Tuning a nanobody against YpeB

The target is the uncharacterized protein YpeB from Escherichia coli O157:H7.

Target sequence: MEKEQLIEIANTIMPFGKYKGRRLIDLPEEYLLWFARKDEFPAGKLGELMQITLLIKTEGLTQLVQPLKRPL

Starting nanobody, numbered sequentially along the chain: EVQLVESGGGLVQPGGSLTLSCAASGSIPDAFITAWYRQAPGKKRELVAGITYFGVTNYMDSVKGRFTISRDNAKNSVYLQMNSLRAEDTAVYYCAALFRPEGRPVSLYWGQGTLVTVSS

Folding the sequences together gives this model.
């Protein structure tokens, strides 16, 4: 359950918006903060993964996720 | 509720070694990431080392080659082996775990800290 979410954060592609096509881990922190400030994260799994991604970035843990990237 | 308890801190001379331990009251095996942070007086808390469930590790540059993070799932513990200690390593060291408790959002959960003093 939880271990799959790190792999998903490294490999899920943002499906819309300004950064459509980027891996979630590659979304800018300020972009993710915009969703948090407005309480507008997408419903469901995508929104959950984006919230975890924000936490990883704010706590300085991004480098632990980079090796989980698969070639696109 | 998960509680993290650090141990192993103390006073050590430059060049010495310490092993820090972090034990969880619940299970650590489901944590996404377990990490050690440190905070020296008057400074911001900084990431020292982290380890994922998969065994991927990362270290801040100043501790690479001197510190090793490891997990022991059977003992429900995470360790930080600190070798070749220097005065600038003096800080309170905190264990943290990133996971999702049942019915709650994912968050980073913190221990209370263990003091490491490196001094002649």
């Amino acid at each position: 359950m939880e271990k799959e979410q790190l792999i998903e954060i490294a490999n899920t592609i943002m499906p819309f918006g300004k950064y459509k096509g980027r891996r979630l881990i590659d979304l800018p922190e300020e972009y993710l903060l915009w969703f948090a400030r407005k309480d507008e994260f997408p419903a469901g799994k995508l929104g959950e993964l984006m919230q975890i991604t924000l936490l990883i970035k704010t706590e300085g843990l991004t480098q632990l996720v980079q090796p989980l990237k698969r070639p696109l | 509720e998960v509680q993290l308890v650090e141990s192993g801190g103390g006073l050590v001379q430059p060049g010495g070694s310490l092993t820090l331990s972090c034990a969880a009251s619940g299970s650590i095996p489901d944590a996404f990431i377990t990490a050690w942070y440190r905070q020296a007086p008057g400074k911001k808390r900084e990431l020292v080392a982290g380890i994922t469930y998969f065994g991927v590790t990362n270290y801040m540059d100043s501790v690479k080659g001197r510190f090793t993070i490891s997990r022991d799932n059977a003992k429900n513990s995470v360790y930080l082996q600190m070798n070749s200690l220097r005065a600038e390593d003096t800080a309170v060291y905190y264990c943290a775990a990133l996971f999702r408790p049942e019915g709650r959002p994912v968050s980073l959960y913190w221990g209370q800290g263990t003091l490491v003093t490196v001094s002649s």

All structures and binding outcomes here are computed, and none is measured.

Problem 1. The binder's Phe32 touches target Glu2, Gln5 and Leu6, its Ile33 meets Leu6, Leu61 and Leu64, and its Leu98 meets Leu55 and Ile56. What happens to predicted affinity on introducing phenylalanine 32 to tyrosine, isoleucine 33 to phenylalanine and leucine 98 to tyrosine?

Solution. Predicted affinity falls sharply, and the starting design remains the incumbent. No reliable pose emerges, so crowding by the larger side chains is only a guess.

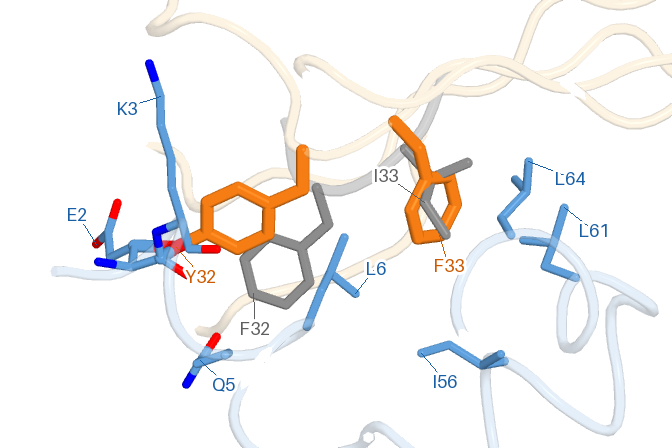
Phenylalanine 32 to tyrosine and isoleucine 33 to phenylalanine near target Leu6 and Leu61, with old side chains gray, new ones orange and target residues blue. Here and below, any dashes link polar atoms that lie close in one sampled model; some don't hold up in repeat predictions, and the text doesn't count them.

Problem 2. The binder's Val56 contacts target Leu64 and Pro67, its Thr57 grazes Leu64, and its Leu98 meets Leu55 and Ile56. With valine 56 to isoleucine, threonine 57 to leucine and leucine 98 to methionine, is modelled binding tightened or loosened?

Solution. Slightly tightened, by the look of the prediction, and all three edits carry forward. Ile56 adds target Leu68, while the others keep their partners. That extra hydrophobic contact may help, though no edit is isolated.

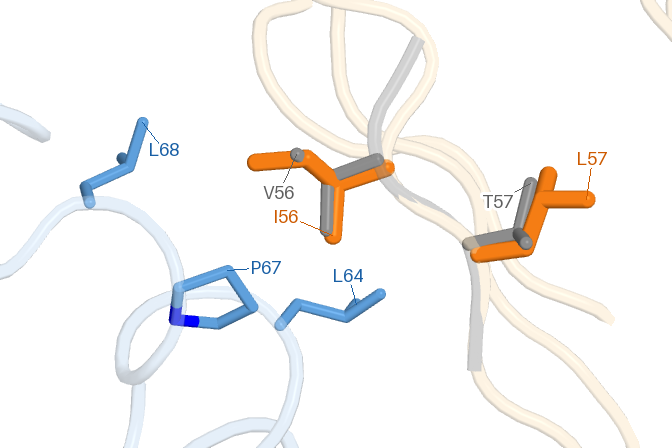
Valine 56 to isoleucine and threonine 57 to leucine near target Leu64, Pro67 and Leu68.

Problem 3. The binder's Met98 rests on target Leu55 and Ile56. So if I introduce methionine 98 to asparagine, does predicted binding go down?

Solution. Yes, it drops steeply. Asn98 only brushes those residues, suggesting that a short polar amide covers this hydrophobic patch poorly.

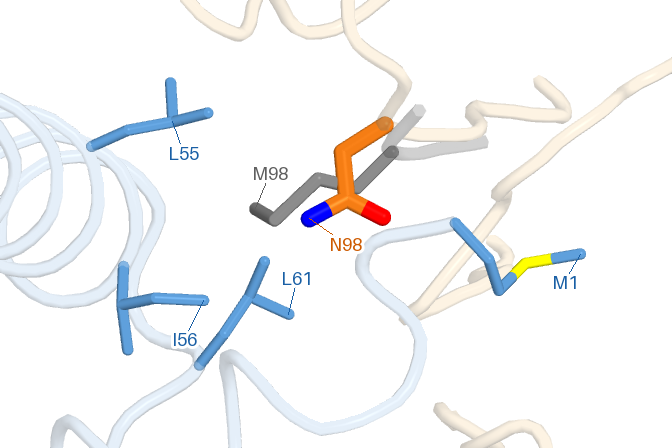
Methionine 98 to asparagine near target Leu55 and Ile56.

Problem 4. The incumbent retains Met98 against target Leu55 and Ile56. Does methionine 98 to tyrosine leave predicted affinity intact?

Solution. No, predicted affinity drops greatly. Tyr98 keeps target Leu55 but trades Ile56 for Glu59 and Leu61. A rigid ring probably fits less well than a flexible chain.

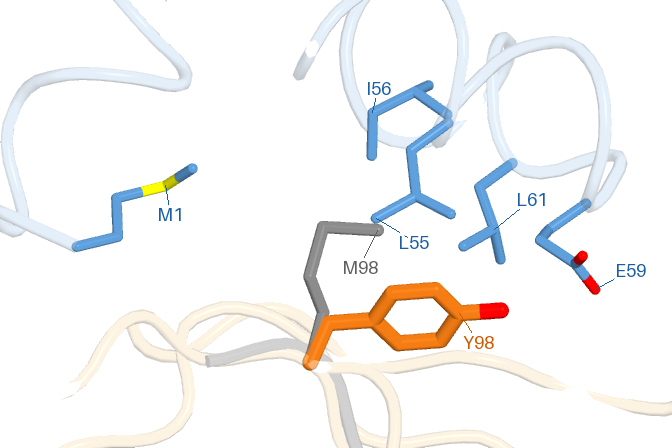
Methionine 98 to tyrosine near target Leu55, Ile56 and Glu59.

Problem 5. The binder's Val106, in CDR3, touches target Ile52. What happens to computed affinity with valine 106 to phenylalanine?

Solution. It holds steady, and valine stays. The ring also reaches target Met1 and Leu55, but binder Ile33 loses target Leu6, possibly offsetting the gain.

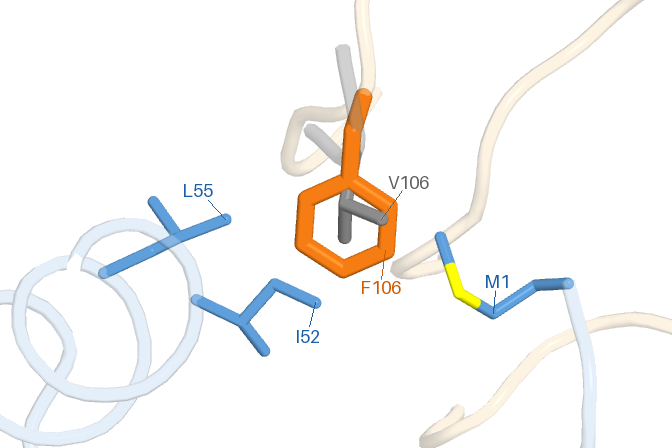
Valine 106 to phenylalanine near target Met1, Ile52 and Leu55.

Problem 6. The binder's Phe32 contacts target Met1, Glu2 and Leu6, its Ala35 skims Leu61, and its Met98 meets Leu55 and Ile56. With phenylalanine 32 to glutamine, alanine 35 to tyrosine and methionine 98 to phenylalanine, is modelled binding tightened or loosened?

Solution. Greatly loosened, the prediction suggests. Gln32 and Tyr35 hydrogen-bond to target Gln5 and Glu59 respectively, and Phe98 adds target Ile52. However, binder Tyr37 loses its hydrogen bond to Glu59's backbone, so the added bulk may disturb the fit.

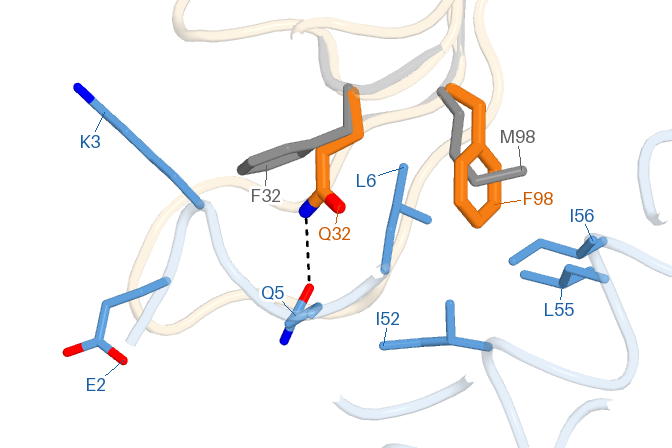
Phenylalanine 32 to glutamine and methionine 98 to phenylalanine near target Gln5 and Leu55.

Problem 7. The binder's Phe32 touches target Met1, Glu2 and Leu6, its Gly50 grazes Leu64, and its Phe54 meets Ile7 and Leu68. So if I introduce phenylalanine 32 to lysine, glycine 50 to valine and phenylalanine 54 to tyrosine, does predicted binding go down?

Solution. Yes, it drops sharply. The pose is too uncertain to explain why, though placing a charge near target Leu6 could be costly.

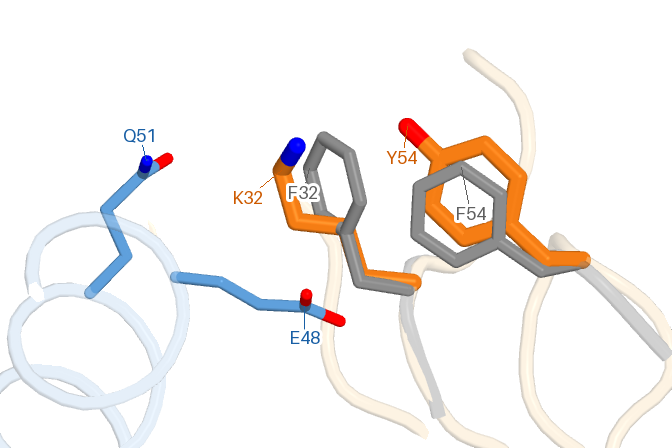
Phenylalanine 32 to lysine and phenylalanine 54 to tyrosine, with target Glu48 and Gln51 and the old binder overlaid on the new pose.

Problem 8. The binder's Ile33 contacts target Leu6, Leu61 and Leu64, its Tyr53 meets Lys3, and its Met98 meets Leu55 and Ile56. Do isoleucine 33 to tryptophan, tyrosine 53 to glutamine and methionine 98 to leucine leave predicted affinity intact?

Solution. No, predicted affinity drops heavily, without a dependable pose. The starting design tolerates Leu98, so suspicion falls on bulky Trp33 or the ring lost at 53.

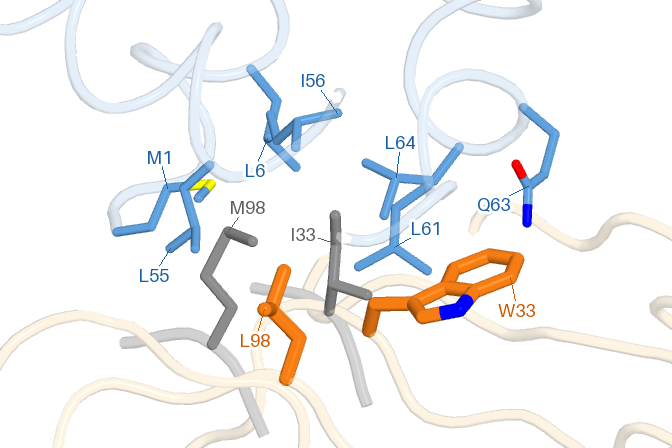
Isoleucine 33 to tryptophan and methionine 98 to leucine near target Leu6, Leu55 and Leu61.

Problem 9. The binder's Phe32 lies against target Met1, Glu2 and Leu6, and its Tyr53 against Lys3. What happens to computed affinity with phenylalanine 32 to tyrosine and tyrosine 53 to phenylalanine?

Solution. It holds steady, and the incumbent stands. Tyr32 hydrogen-bonds to target Gln5 and Phe53 adds target Leu6. The new bond may merely replace one with water.

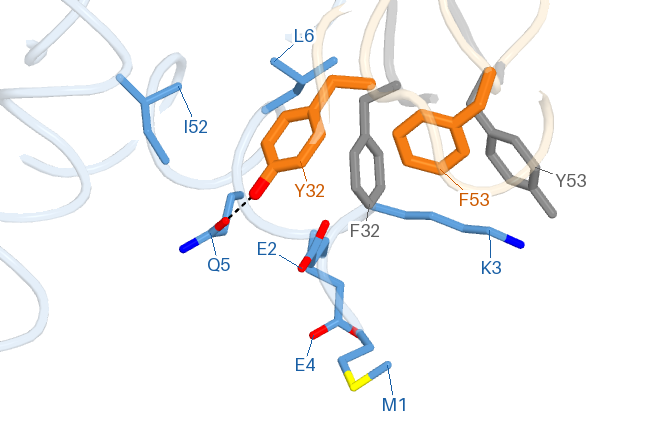
Phenylalanine 32 to tyrosine and tyrosine 53 to phenylalanine near target Lys3, Gln5 and Leu6.

Problem 10. The binder's Phe32 still meets target Met1, Glu2 and Leu6, and its Leu108 touches Glu59. With phenylalanine 32 to tryptophan and leucine 108 to methionine, is modelled binding tightened or loosened?

Solution. Tightened, going by the prediction, and both edits join the incumbent. Trp32, in CDR1, spans target Glu2, Lys3, Gln5, Leu6 and Ile52. Met108, in CDR3, adds target Leu55 and Leu61. The broad ring and flexible chain probably bury more surface, though their shares are unknown.

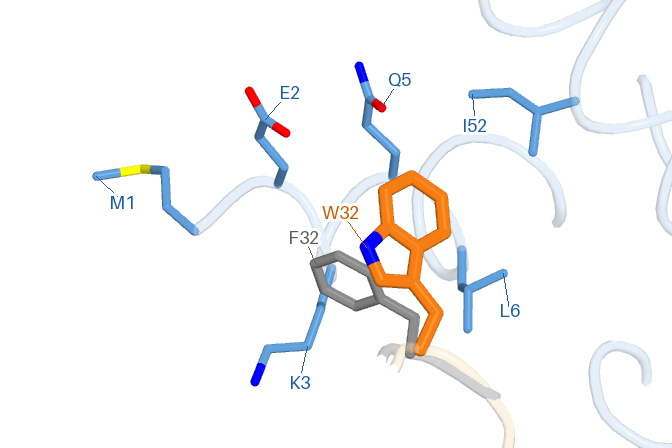
Phenylalanine 32 to tryptophan near target Gln5, Leu6 and Ile52.

Problem 11. The binder's Trp32 bridges the target's first helix and Ile52. So if I introduce tryptophan 32 to tyrosine, does predicted binding go down?

Solution. Yes, it drops slightly. Tyr32 hydrogen-bonds to target Gln5 but loses Lys3 and Ile52, so the bond seemingly falls just short of replacing the larger ring.

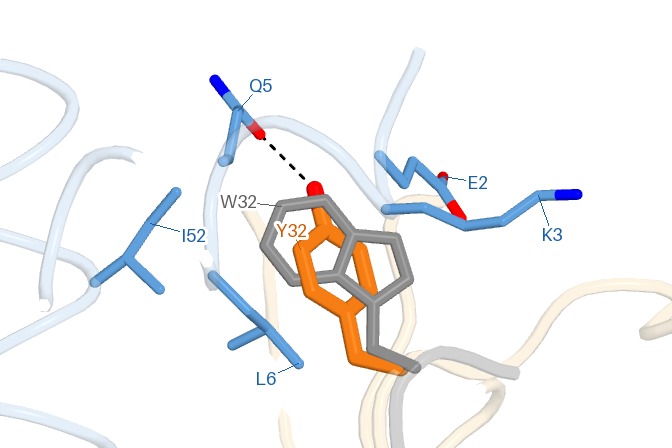
Tryptophan 32 to tyrosine near target Lys3, Gln5 and Ile52.

Problem 12. The incumbent keeps Trp32 in that bridge, and its Asn58 touches target Leu64. Do tryptophan 32 to tyrosine and asparagine 58 to aspartate leave predicted affinity intact?

Solution. Yes, predicted affinity is intact, but neither edit is kept. Asp58 still meets target Leu64. Here Tyr32 both bonds to target Gln5 and retains Ile52, perhaps explaining the tie.

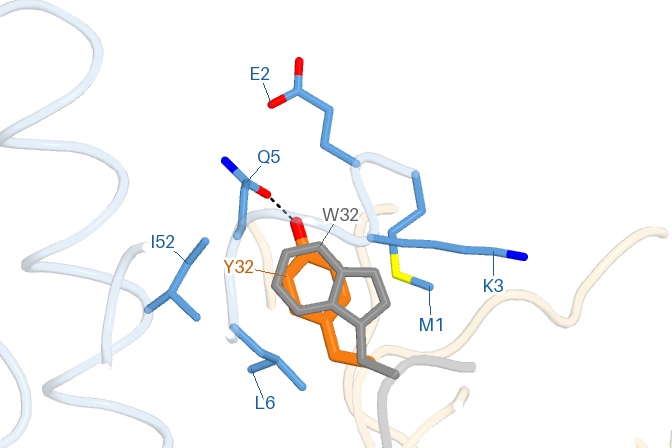
Tryptophan 32 to tyrosine near target Met1, Gln5 and Ile52.

Problem 13. The binder's Tyr53, in CDR2, leans on target Lys3. What happens to computed affinity with tyrosine 53 to phenylalanine?

Solution. It rises slightly, and the edit carries forward. Phe53 keeps target Lys3, while neighbouring Phe54 gains target Leu6. The ring alone probably suffices against lysine's hydrocarbon stem.

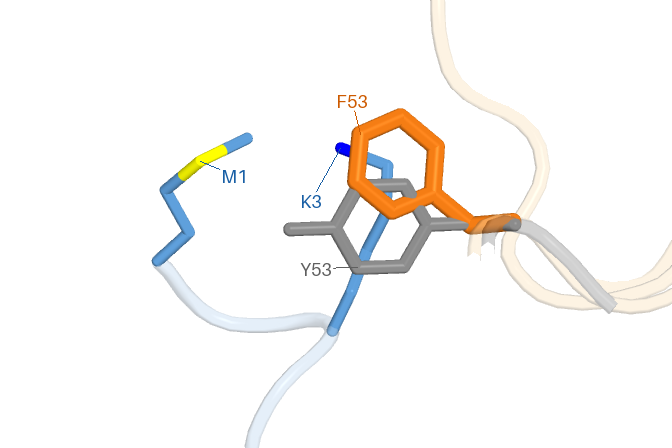
Tyrosine 53 to phenylalanine near target Met1 and Lys3.

Problem 14. The binder's Asp30 forms a salt bridge with target Lys3, its Ile51 skims Leu64, and its Ser107 skims Leu55. With aspartate 30 to glutamate, isoleucine 51 to valine and serine 107 to glutamine, is modelled binding tightened or loosened?

Solution. Seemingly neither, so the incumbent stays. Glu30 preserves the charge pairing and the other two remain peripheral, which likely explains it.

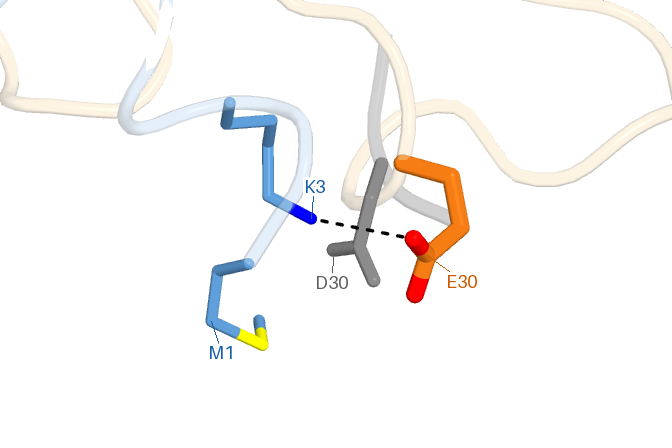
Aspartate 30 to glutamate near target Met1 and Lys3.

Problem 15. The binder's Phe54 touches target Leu6, Ile7 and Leu68. So if I introduce phenylalanine 54 to leucine, does predicted binding go down?

Solution. No, it goes up slightly, and Leu54 is adopted. It touches only target Ile7, but binder Phe53 gains target Glu4 and Leu6. A smaller neighbour may let that ring settle closer.

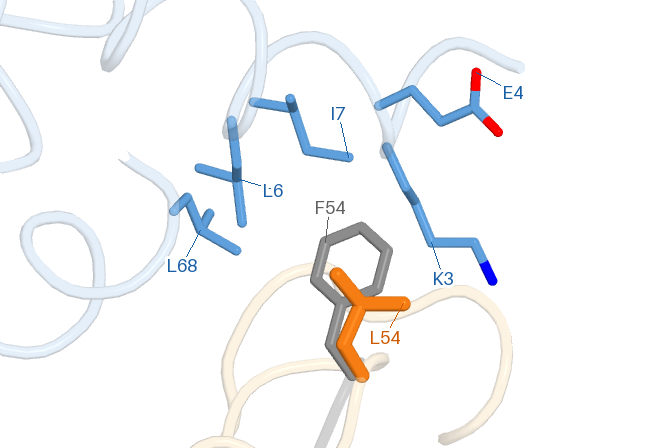
Phenylalanine 54 to leucine near target Leu6, Ile7 and Leu68.

Problem 16. The binder's Pro29 backbone hydrogen-bonds to target Lys3, and its Asn58 meets Leu64. Do proline 29 to alanine and asparagine 58 to aspartate leave predicted affinity intact?

Solution. Yes, predicted affinity is intact, and the incumbent stands. Both contacts survive, presumably because the backbone bond needs no particular side chain and aspartate matches asparagine's shape.

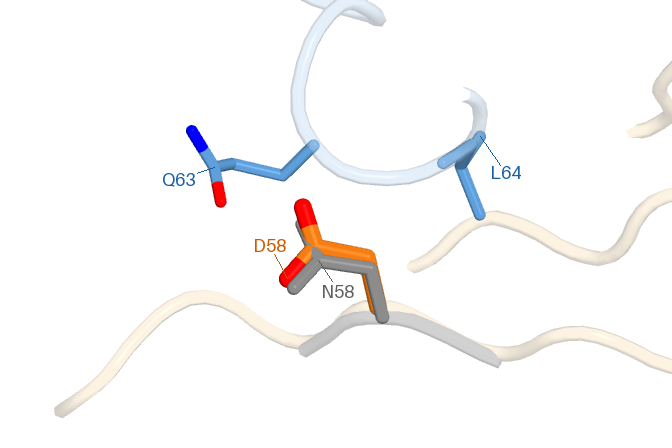
Asparagine 58 to aspartate near target Gln63 and Leu64.

Problem 17. The binder's Trp32 spans the target's first helix and Ile52, and its Leu57 grazes Leu64. What happens to computed affinity with tryptophan 32 to tyrosine and leucine 57 to isoleucine?

Solution. It holds steady, and nothing from this round is kept. Ile57 stays peripheral. Tyr32 loses target Ile52, but hydrogen bonds to Gln5 and Glu2's backbone may compensate.

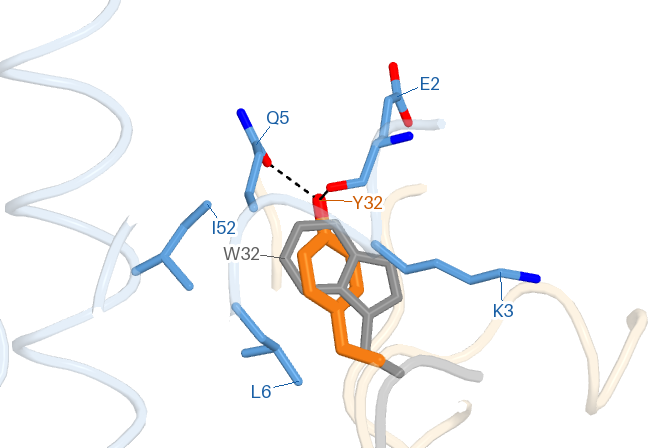
Tryptophan 32 to tyrosine near target Glu2, Gln5 and Ile52.

Problem 18. The binder's Ser107 scarcely reaches target Leu55. With serine 107 to alanine, is modelled binding tightened or loosened?

Solution. Seemingly neither, and serine stays. Ala107 is equally marginal, suggesting that this side chain contributes little.

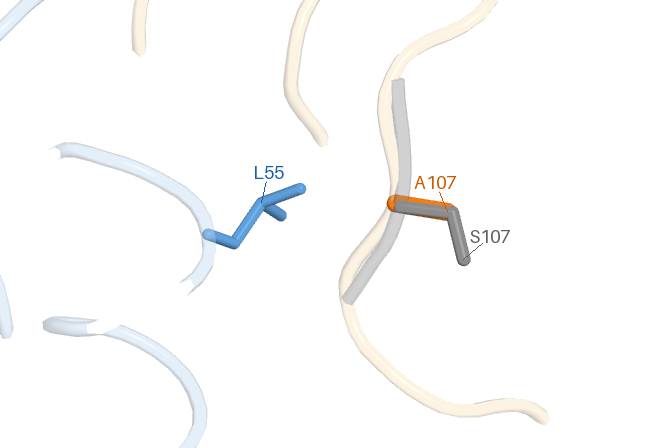
Serine 107 to alanine near target Leu55.

The best design is the incumbent from round 15, predicted to bind far better than the start. Its new residues are Trp32, Phe53, Leu54, Ile56, Leu57, Met98 and Met108.

Final sequence: EVQLVESGGGLVQPGGSLTLSCAASGSIPDAWITAWYRQAPGKKRELVAGITFLGILNYMDSVKGRFTISRDNAKNSVYLQMNSLRAEDTAVYYCAAMFRPEGRPVSMYWGQGTLVTVSS

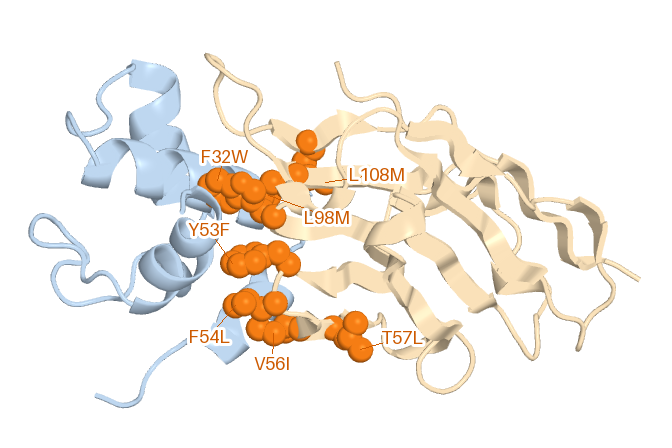
The final complex, with the target pale blue, the binder pale orange and changed side chains as orange spheres.

The predictions favor a binder that covers the target's helices with well-fitted hydrophobic side chains. Along the first helix, they favor an aromatic at binder position 32, with tryptophan at most slightly ahead of tyrosine, alongside Phe53 and Leu54. Binder Ile33 suits target Leu6, Leu61 and Leu64, and binder Ile56 suits Pro67 and Leu68. Flexible methionines at 98 and 108 fit around target Leu55. Polar contacts, never edited directly, join binder Tyr37 and Arg45 to target Glu59, and binder Arg100 to target Glu2.

The predictions argue most clearly against asparagine or tyrosine at binder position 98. Aromatics at 33 and glutamine or lysine at 32 also look risky, although they appear only alongside other edits. Peripheral positions such as 51 and 107 seem to offer little.